Designing a minibinder against restriction endonuclease subunit S

A tryptophan sits on a strand of restriction endonuclease subunit S, near helices bearing leucines, phenylalanines and lysines. This bacterial protein, or possibly one domain of it, is our target.

Target sequence: LLKRLWFCSKIQLFYVEKNAFSLKNTLVWFQQKVENLFKVTRGQVLNTNKLKEFPSEKYKYPVFSSKTVNKGLLGYYNEYLFEDAITWTTDGYAGDVNYRKGKFYPTNVCGVLINYEFSNHGVAKSLSLVTHKFVSKGAIPKLMNNVMANIDFYLSKDSLEMQKISKFIELFNGDISLLKRK

Our binder has 74 residues, forming two helices joined by a loop.

Starting sequence: DEEEEEMFEKLMEMFEEKMEAFEELKEDMQEKMEENPDATEEQIQFLNKFIESLEDDMLDNMEKQGEEFEEMME

The predicted pose of the binder on its target:
Amino acid sequence: LLKRLWFCSKIQLFYVEKNAFSLKNTLVWFQQKVENLFKVTRGQVLNTNKLKEFPSEKYKYPVFSSKTVNKGLLGYYNEYLFEDAITWTTDGYAGDVNYRKGKFYPTNVCGVLINYEFSNHGVAKSLSLVTHKFVSKGAIPKLMNNVMANIDFYLSKDSLEMQKISKFIELFNGDISLLKRK
Amino acid sequence: DEEEEEMFEKLMEMFEEKMEAFEELKEDMQEKMEENPDATEEQIQFLNKFIESLEDDMLDNMEKQGEEFEEMME
């Protein structure tokens, strides 16, 4: 409890101090339409009985679906369909946007946005902030390809800025087991 | 326990690295905001939302790692 209170107070102080110095209103970020930046497609049907729970030399490619548990990971397969692309969930928990580094296999309920230049965690984050407004309100929430293609969202004109944001987000993948004393 | 204290200090150093990286990133974005005098209110609101969301993700990540740390010490 004491360690959490220290942690929270340090973050709050850090945030307050920096916000007090941010008085000017300038913006580099511009609105773009998804279909103007990306080829909008989706994955393919895959029988989940063919998946392995753990990766191996033969079954090394992650398979993603429209679930959000474990960032959508269903298991591992011996084939892939895409590489270094952004995905979104089309059905159920629709609108969850993620960047997928490396080779992967998305199922048919996993949409795919293809453009290597704009595929990173920063761009995926920016898009994720607006997708909820376009999810259908029917019995099963959906965000279909044609709807995704017409979404307008903001991103930085400076590709280096988006890459810096992406690199910062990658810090969240650290493994604290390495903190153990040797 | 000396071992637990050392591991806790290393965890705090890792958290400080993330917070410093966030502030550097925030300053870079704010500097580039200054270079665009024609920014609309909608653009400003979006950038503030993006920065806030990025900070929230960092805090959530740190909370998760803190929970993992507590489990590791058990």
């Amino acid at each position: 409890l004491l360690k959490r209170l220290w942690f929270c107070s340090k973050i709050q102080l850090f945030y307050v101090e920096k916000n007090a110095f941010s008085l000017k209103n300038t913006l580099v970020w511009f609105q773009q339409k998804v279909e103007n930046l990306f080829k909008v497609t989706r994955g393919q049907v895959l029988n989940t009985n063919k998946l392995k729970e753990f990766p191996s030399e033969k079954y090394k490619y992650p398979v993603f679906s429209s679930k959000t548990v474990n960032k959508g990971l269903l298991g591992y397969y011996n084939e892939y369909l895409f590489e270094d692309a952004i995905t979104w969930t089309t059905d159920g928990y629709a609108g969850d946007v993620n960047y997928r580094k490396g080779k992967f296999y998305p199922t048919n309920v996993c949409g795919v946005l293809i453009n290597y230049e704009f595929s990173n965690h920063g761009v995926a984050k920016s898009l994720s902030l607006v997708t909820h407004k376009f999810v259908s309100k029917g019995a099963i929430p959906k965000l279909m390809n044609n709807v995704m293609a017409n979404i307008d969202f903001y991103l930085s004109k400076d590709s280096l800025e988006m890459q810096k944001i992406s690199k910062f987000i990658e810090l969240f993948n650290g493994d604290i087991s390495l903190l153990k004393r040797k | 326990d000396e071992e637990e204290e050392e591991m806790f200090e290393k965890l705090m150093e890792m958290f400080e690295e993330k917070m410093e990286a966030f502030e550097e990133l925030k300053e870079d974005m704010q500097e580039k905001m200054e270079e665009n005098p024609d920014a609309t209110e909608e653009q400003i609101q979006f950038l503030n939302k993006f920065i806030e969301s990025l900070e929230d993700d960092m805090l959530d990540n740190m909370e998760k790692q803190g929970e993992e740390f507590e489990e590791m010490m058990e």

All structures and outcomes here come from computer prediction, and real binding may differ. Each mutant is built from, and compared with, the incumbent, the best design so far. Changed residues are the binder's; the partners they touch are the target's.

1. Problem: K32, in the first helix, forms a salt bridge with D158. What does K32->I do? Solution: The mutant is a poorer predicted binder and is dropped. I32 meets L27 instead, and the binder shifts, losing touch with target W6, F7 and L179. The new hydrophobic contact may not repay the lost charge pair.

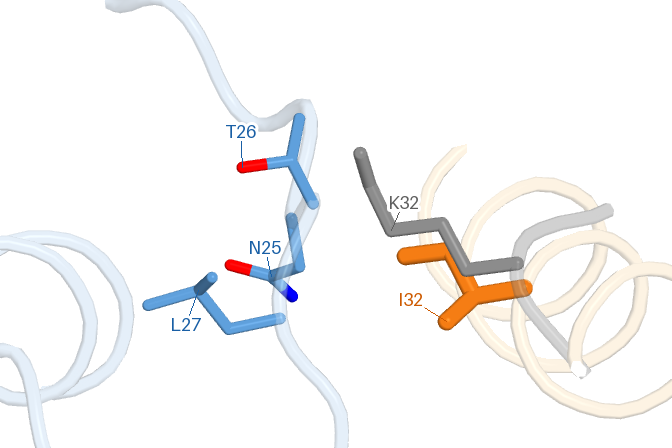
K32->I near target N25, T26 and L27, with the old binder overlaid on the new pose; old side chains are gray, new ones orange and target residues blue. Throughout, dashed lines are the polar contacts of just the one model drawn; the discussion ignores those that don't recur across predictions.

2. Problem: Q43, in the second helix, touches L27 and Y154 and hydrogen-bonds to the backbone of W29. How does Q43->Y fare? Solution: It ranks lower, so glutamine stays. Tyrosine keeps those partners and adds backbone hydrogen bonds to L27 and V28, but the binder moves and its E16 loses a salt bridge with target K10. Fitting the ring may cost more elsewhere than it gains locally.

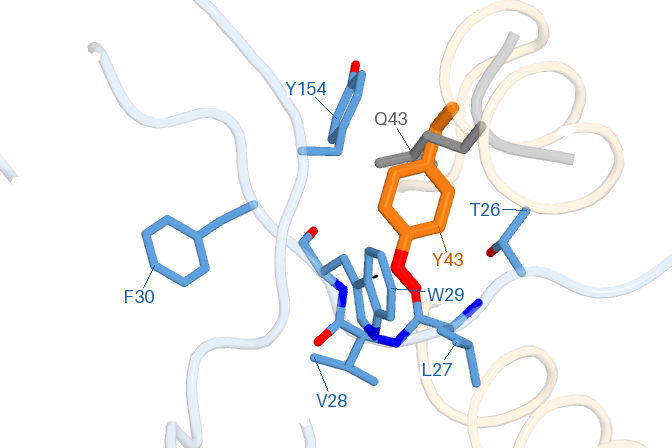
Q43->Y beside target L27, V28, W29 and Y154.

3. Problem: L47, in the second helix, lies against L27 and W29. What follows from L47->I? Solution: We get a better predicted binder and a new incumbent. I47 keeps W29 but leaves L27, and the binder resettles, bringing its M29 onto W29 while giving up target W6, F7 and K10. Branching nearer the backbone may allow a better fit around the tryptophan.

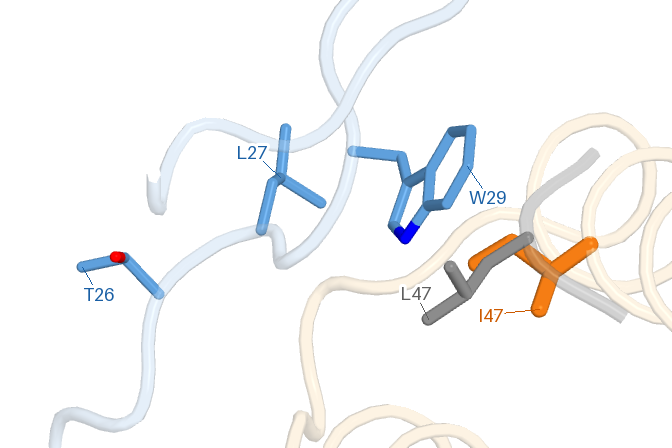
L47->I beside target T26, L27 and W29.

4. Problem: A21 touches F168, D28 grazes K164, P37 grazes N25, and F46 nestles among W29, S126, L129 and Y154. What about A21->S, D28->P, P37->R and F46->V together? Solution: The mutant ranks far lower. S21 keeps F168, P28 brushes L27 and K164, R37 has no stable partner, and V46 reaches only Y154. Losing the large ring and putting proline inside a helix are both plausible causes.

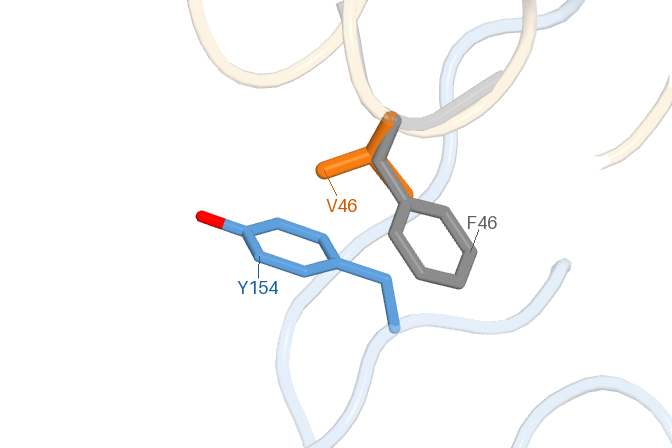
F46->V near target Y154, with the old binder overlaid on the new pose.

5. Problem: F22 touches F168, Q43 meets Y154 and the W29 backbone, and D57 pairs with K125 while touching F172. What do F22->W, Q43->D and D57->R bring? Solution: They are expected to hurt badly. W22 keeps F168, D43 trades its backbone hydrogen bond for one to Y154, and R57 sits near target K71 and K125. Replacing attraction with repulsion is a likely culprit, though it is not tested alone.

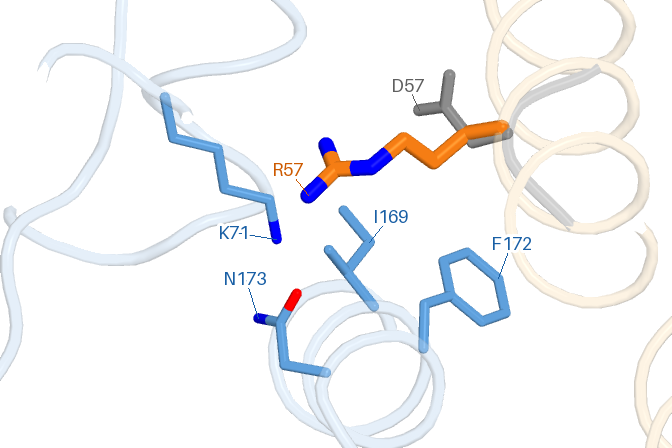
D57->R near target K71, I169 and F172, with the old binder overlaid on the new pose.

6. Problem: L11 rests on L179, F22 on F168, and E68 on I176. Where do L11->I, F22->E and E68->A take us? Solution: To a much poorer predicted binder, which cannot be placed reliably on the target. There are no new contacts to read, but a charge facing the greasy F168 is a reasonable suspect.

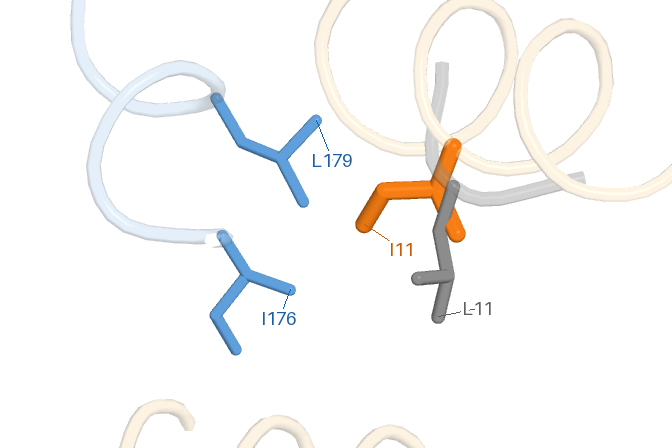
L11->I near target I176 and L179, with the mutant overlaid on the earlier pose.

7. Problem: M7 touches L179 and K180; F50 touches W29, K125, S126, L129 and I165; I51 has no lasting partner. How do M7->L, F50->L and I51->L compare? Solution: The mutant ranks higher and becomes the incumbent. L7 keeps L179, L50 keeps just W29 and L129, and L51 remains unengaged. Binder L54 now reaches K125, and binder D28 pairs with K164. The smaller residue at 50 may let its neighbours settle closer, but credit belongs to the set.

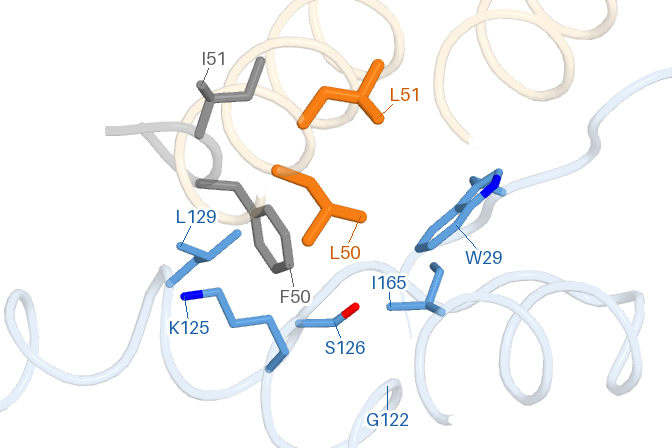
F50->L and I51->L near target W29, K125, S126, L129 and I165.

8. Problem: M29 lies against W29 and I165, while F15 and E67 make no consistent contact. What comes of F15->H, M29->F and E67->A? Solution: The ranking hardly moves, and the incumbent stays. H15 finds target F7, F29 touches L27, W29 and E161, and A67 stays free. The interface seems to accommodate the ring by shifting, with no net benefit.

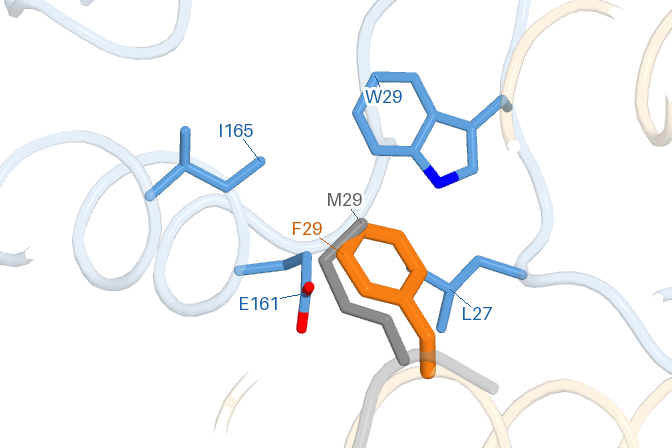
M29->F among target L27, W29, E161 and I165.

9. Problem: Along the first helix, K18 touches L171, A21 touches F168, L25 touches K164, I165 and F168, and M29 touches W29 and I165. What of K18->Q, A21->S, L25->I and M29->L? Solution: Together they are expected to help, and all carry forward. Partners stay the same, except that L29 leaves I165. Binder E24 gains a salt bridge with K164, and binder K32 no longer crowds that lysine. Better charge pairing may contribute, though no single change can claim the gain.

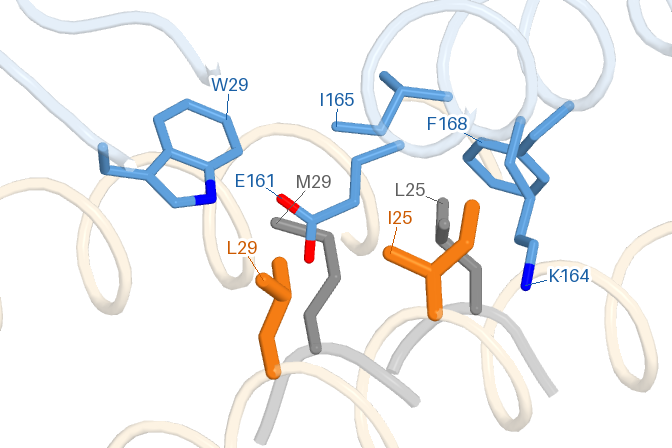
L25->I and M29->L near target W29, K164, I165 and F168.

10. Problem: E42, early in the second helix, leans on Y154 and hydrogen-bonds to it. What does E42->D do? Solution: It makes little predicted difference and is not kept. The shorter acid still touches Y154 without the hydrogen bond, suggesting that this bond matters little.

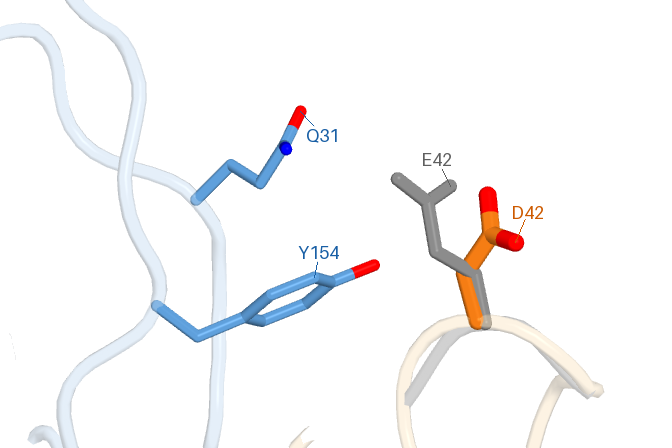
E42->D beside target Q31 and Y154.

11. Problem: E31, in the first helix, has no regular target partner. What happens with E31->Y? Solution: The mutant ranks about level, and we keep glutamate. Tyrosine only brushes N25, probably too lightly to bury much of its ring.

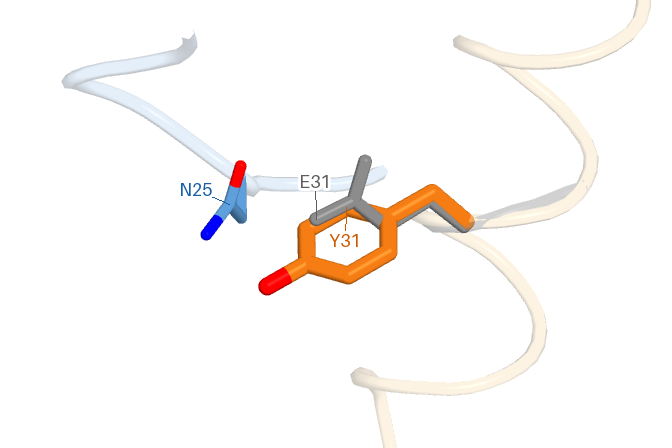
E31->Y near target N25, with the old binder overlaid on the new pose.

12. Problem: E17, in the first helix, rests against L171. How does E17->D fare? Solution: It is expected neither to help nor to hurt, so E17 remains. Aspartate keeps the charge but scarcely reaches L171, which suggests a peripheral contact.

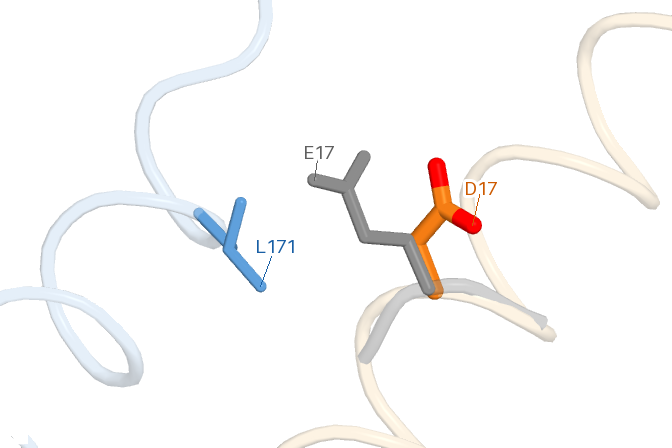
E17->D beside target L171.

13. Problem: S21 touches F168, E35 skims N25, and I47 sits against L27 and W29. What results from S21->L, E35->S and I47->E? Solution: This is a poorer predicted binder. L21 adds K167, S35 has no stable partner, and E47 hydrogen-bonds to W29 in place of the hydrophobic packing. Burying an acid there may cost more than the bond returns, although the other changes could share the blame.

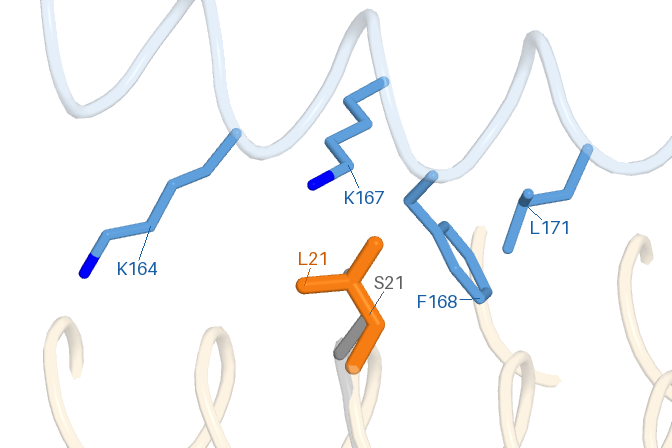
S21->L near target K164, K167, F168 and L171.

14. Problem: L7 touches L179 and K180, and L50 touches W29 and L129. K49 and Q65 hydrogen-bond to the backbone at L129 and G174, respectively. What about L7->W, K49->M, L50->K and Q65->E? Solution: The mutant ranks far lower, and no trustworthy arrangement of the complex emerges. Lysine in the hydrophobic centre may be responsible; so may the loss of hydrogen-bond donors at 49 and 65.

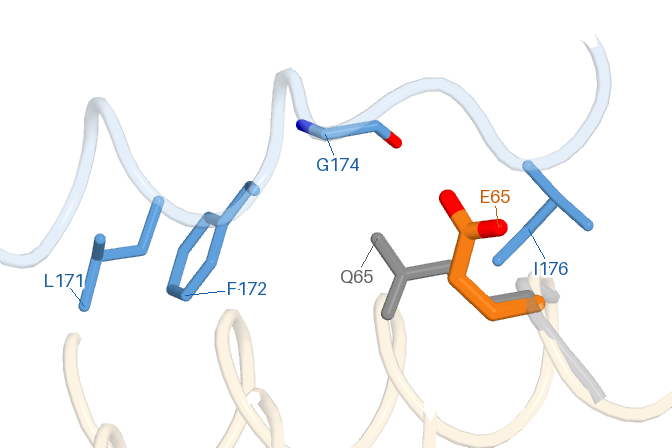
Q65->E near target F172, G174 and I176, with the mutant overlaid on the earlier pose.

15. Problem: M14, in the first helix, lies against G174 and I176. What does M14->R bring? Solution: An equally good predicted binder, more or less, so the incumbent holds. Arginine hydrogen-bonds to the G174 backbone and touches L179. Its long chain and polar tip apparently make an even trade for methionine.

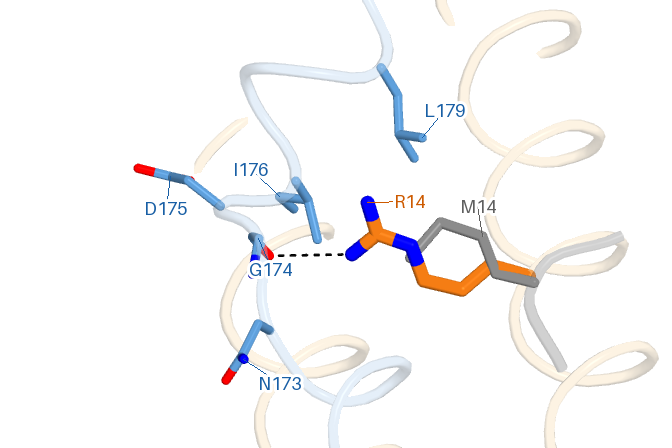
M14->R near target G174, I176 and L179.

16. Problem: E17 touches L171, N61 touches F172, and F46 spans W29, S126, L129 and Y154. How do E17->M, F46->S and N61->K compare? Solution: They are expected to hurt. M17 only grazes L171, K61 adds N173, and S46 retains only Y154. As with valine earlier, shrinking position 46 leaves W29 and L129 less covered, the likeliest cause.

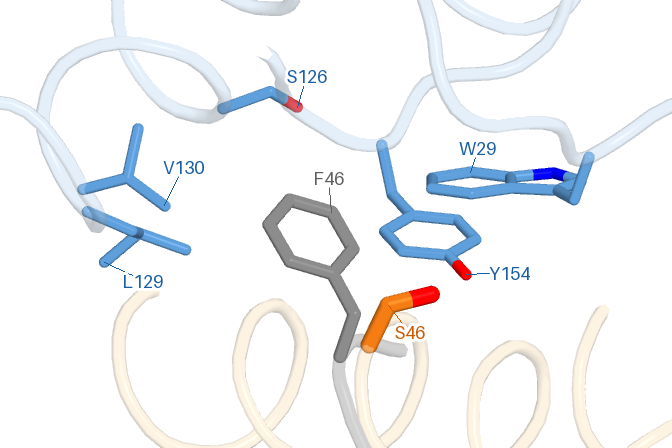
F46->S near target W29, S126, L129 and Y154.

17. Problem: K10 touches L179, M14 touches G174 and I176, and M58 touches F168 and F172. What follows from K10->Y, M14->V and M58->V? Solution: The mutant ranks much lower. The binder shifts, and neither Y10 nor V14 holds a partner, though V58 keeps both phenylalanines. Valine may lack the reach that methionine and arginine share at 14, and it also suits helices less well.

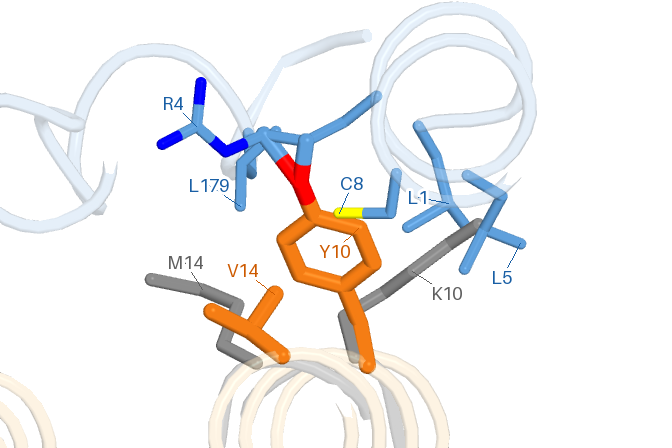
K10->Y and M14->V near target R4, L5 and L179, with the old binder overlaid on the new pose.

The best design is mutant 9, which carries L47->I, M7->L, F50->L, I51->L, K18->Q, A21->S, L25->I and M29->L. It is a far better predicted binder than the start, and its interface is modelled with confidence.

Final sequence: DEEEEELFEKLMEMFEEQMESFEEIKEDLQEKMEENPDATEEQIQFINKLLESLEDDMLDNMEKQGEEFEEMME

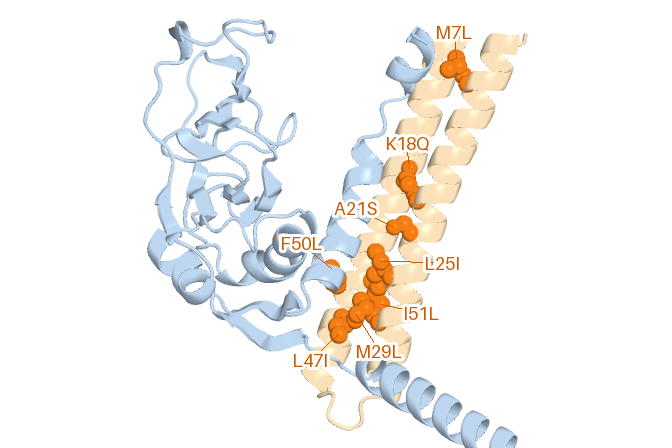
The final complex, with the target pale blue, the binder pale orange and side chains that differ from the start as orange spheres.

What does this target want? The predictions favor a hydrophobic cluster around its W29, supplied by binder L29, I47, L50 and a large ring at 46. They favor nonpolar side chains at binder 22, 25, 54 and 58 over target I165, F168 and F172, and a long side chain at 14 reaching toward G174. Around these, the favored design pairs binder D57 and E24 with target K125 and K164, keeps lysine at 32, and uses Q43, K49 and Q65 to hydrogen-bond to the target backbone. Binder positions 17, 31 and 42 tolerate the single changes tried.

The predictions argue against tyrosine at 43 and isoleucine at 32. Less certainly, since these come in combinations, they disfavor charges at 22, 47 or 50, small residues at 46, a positive charge at 57, and proline within a helix.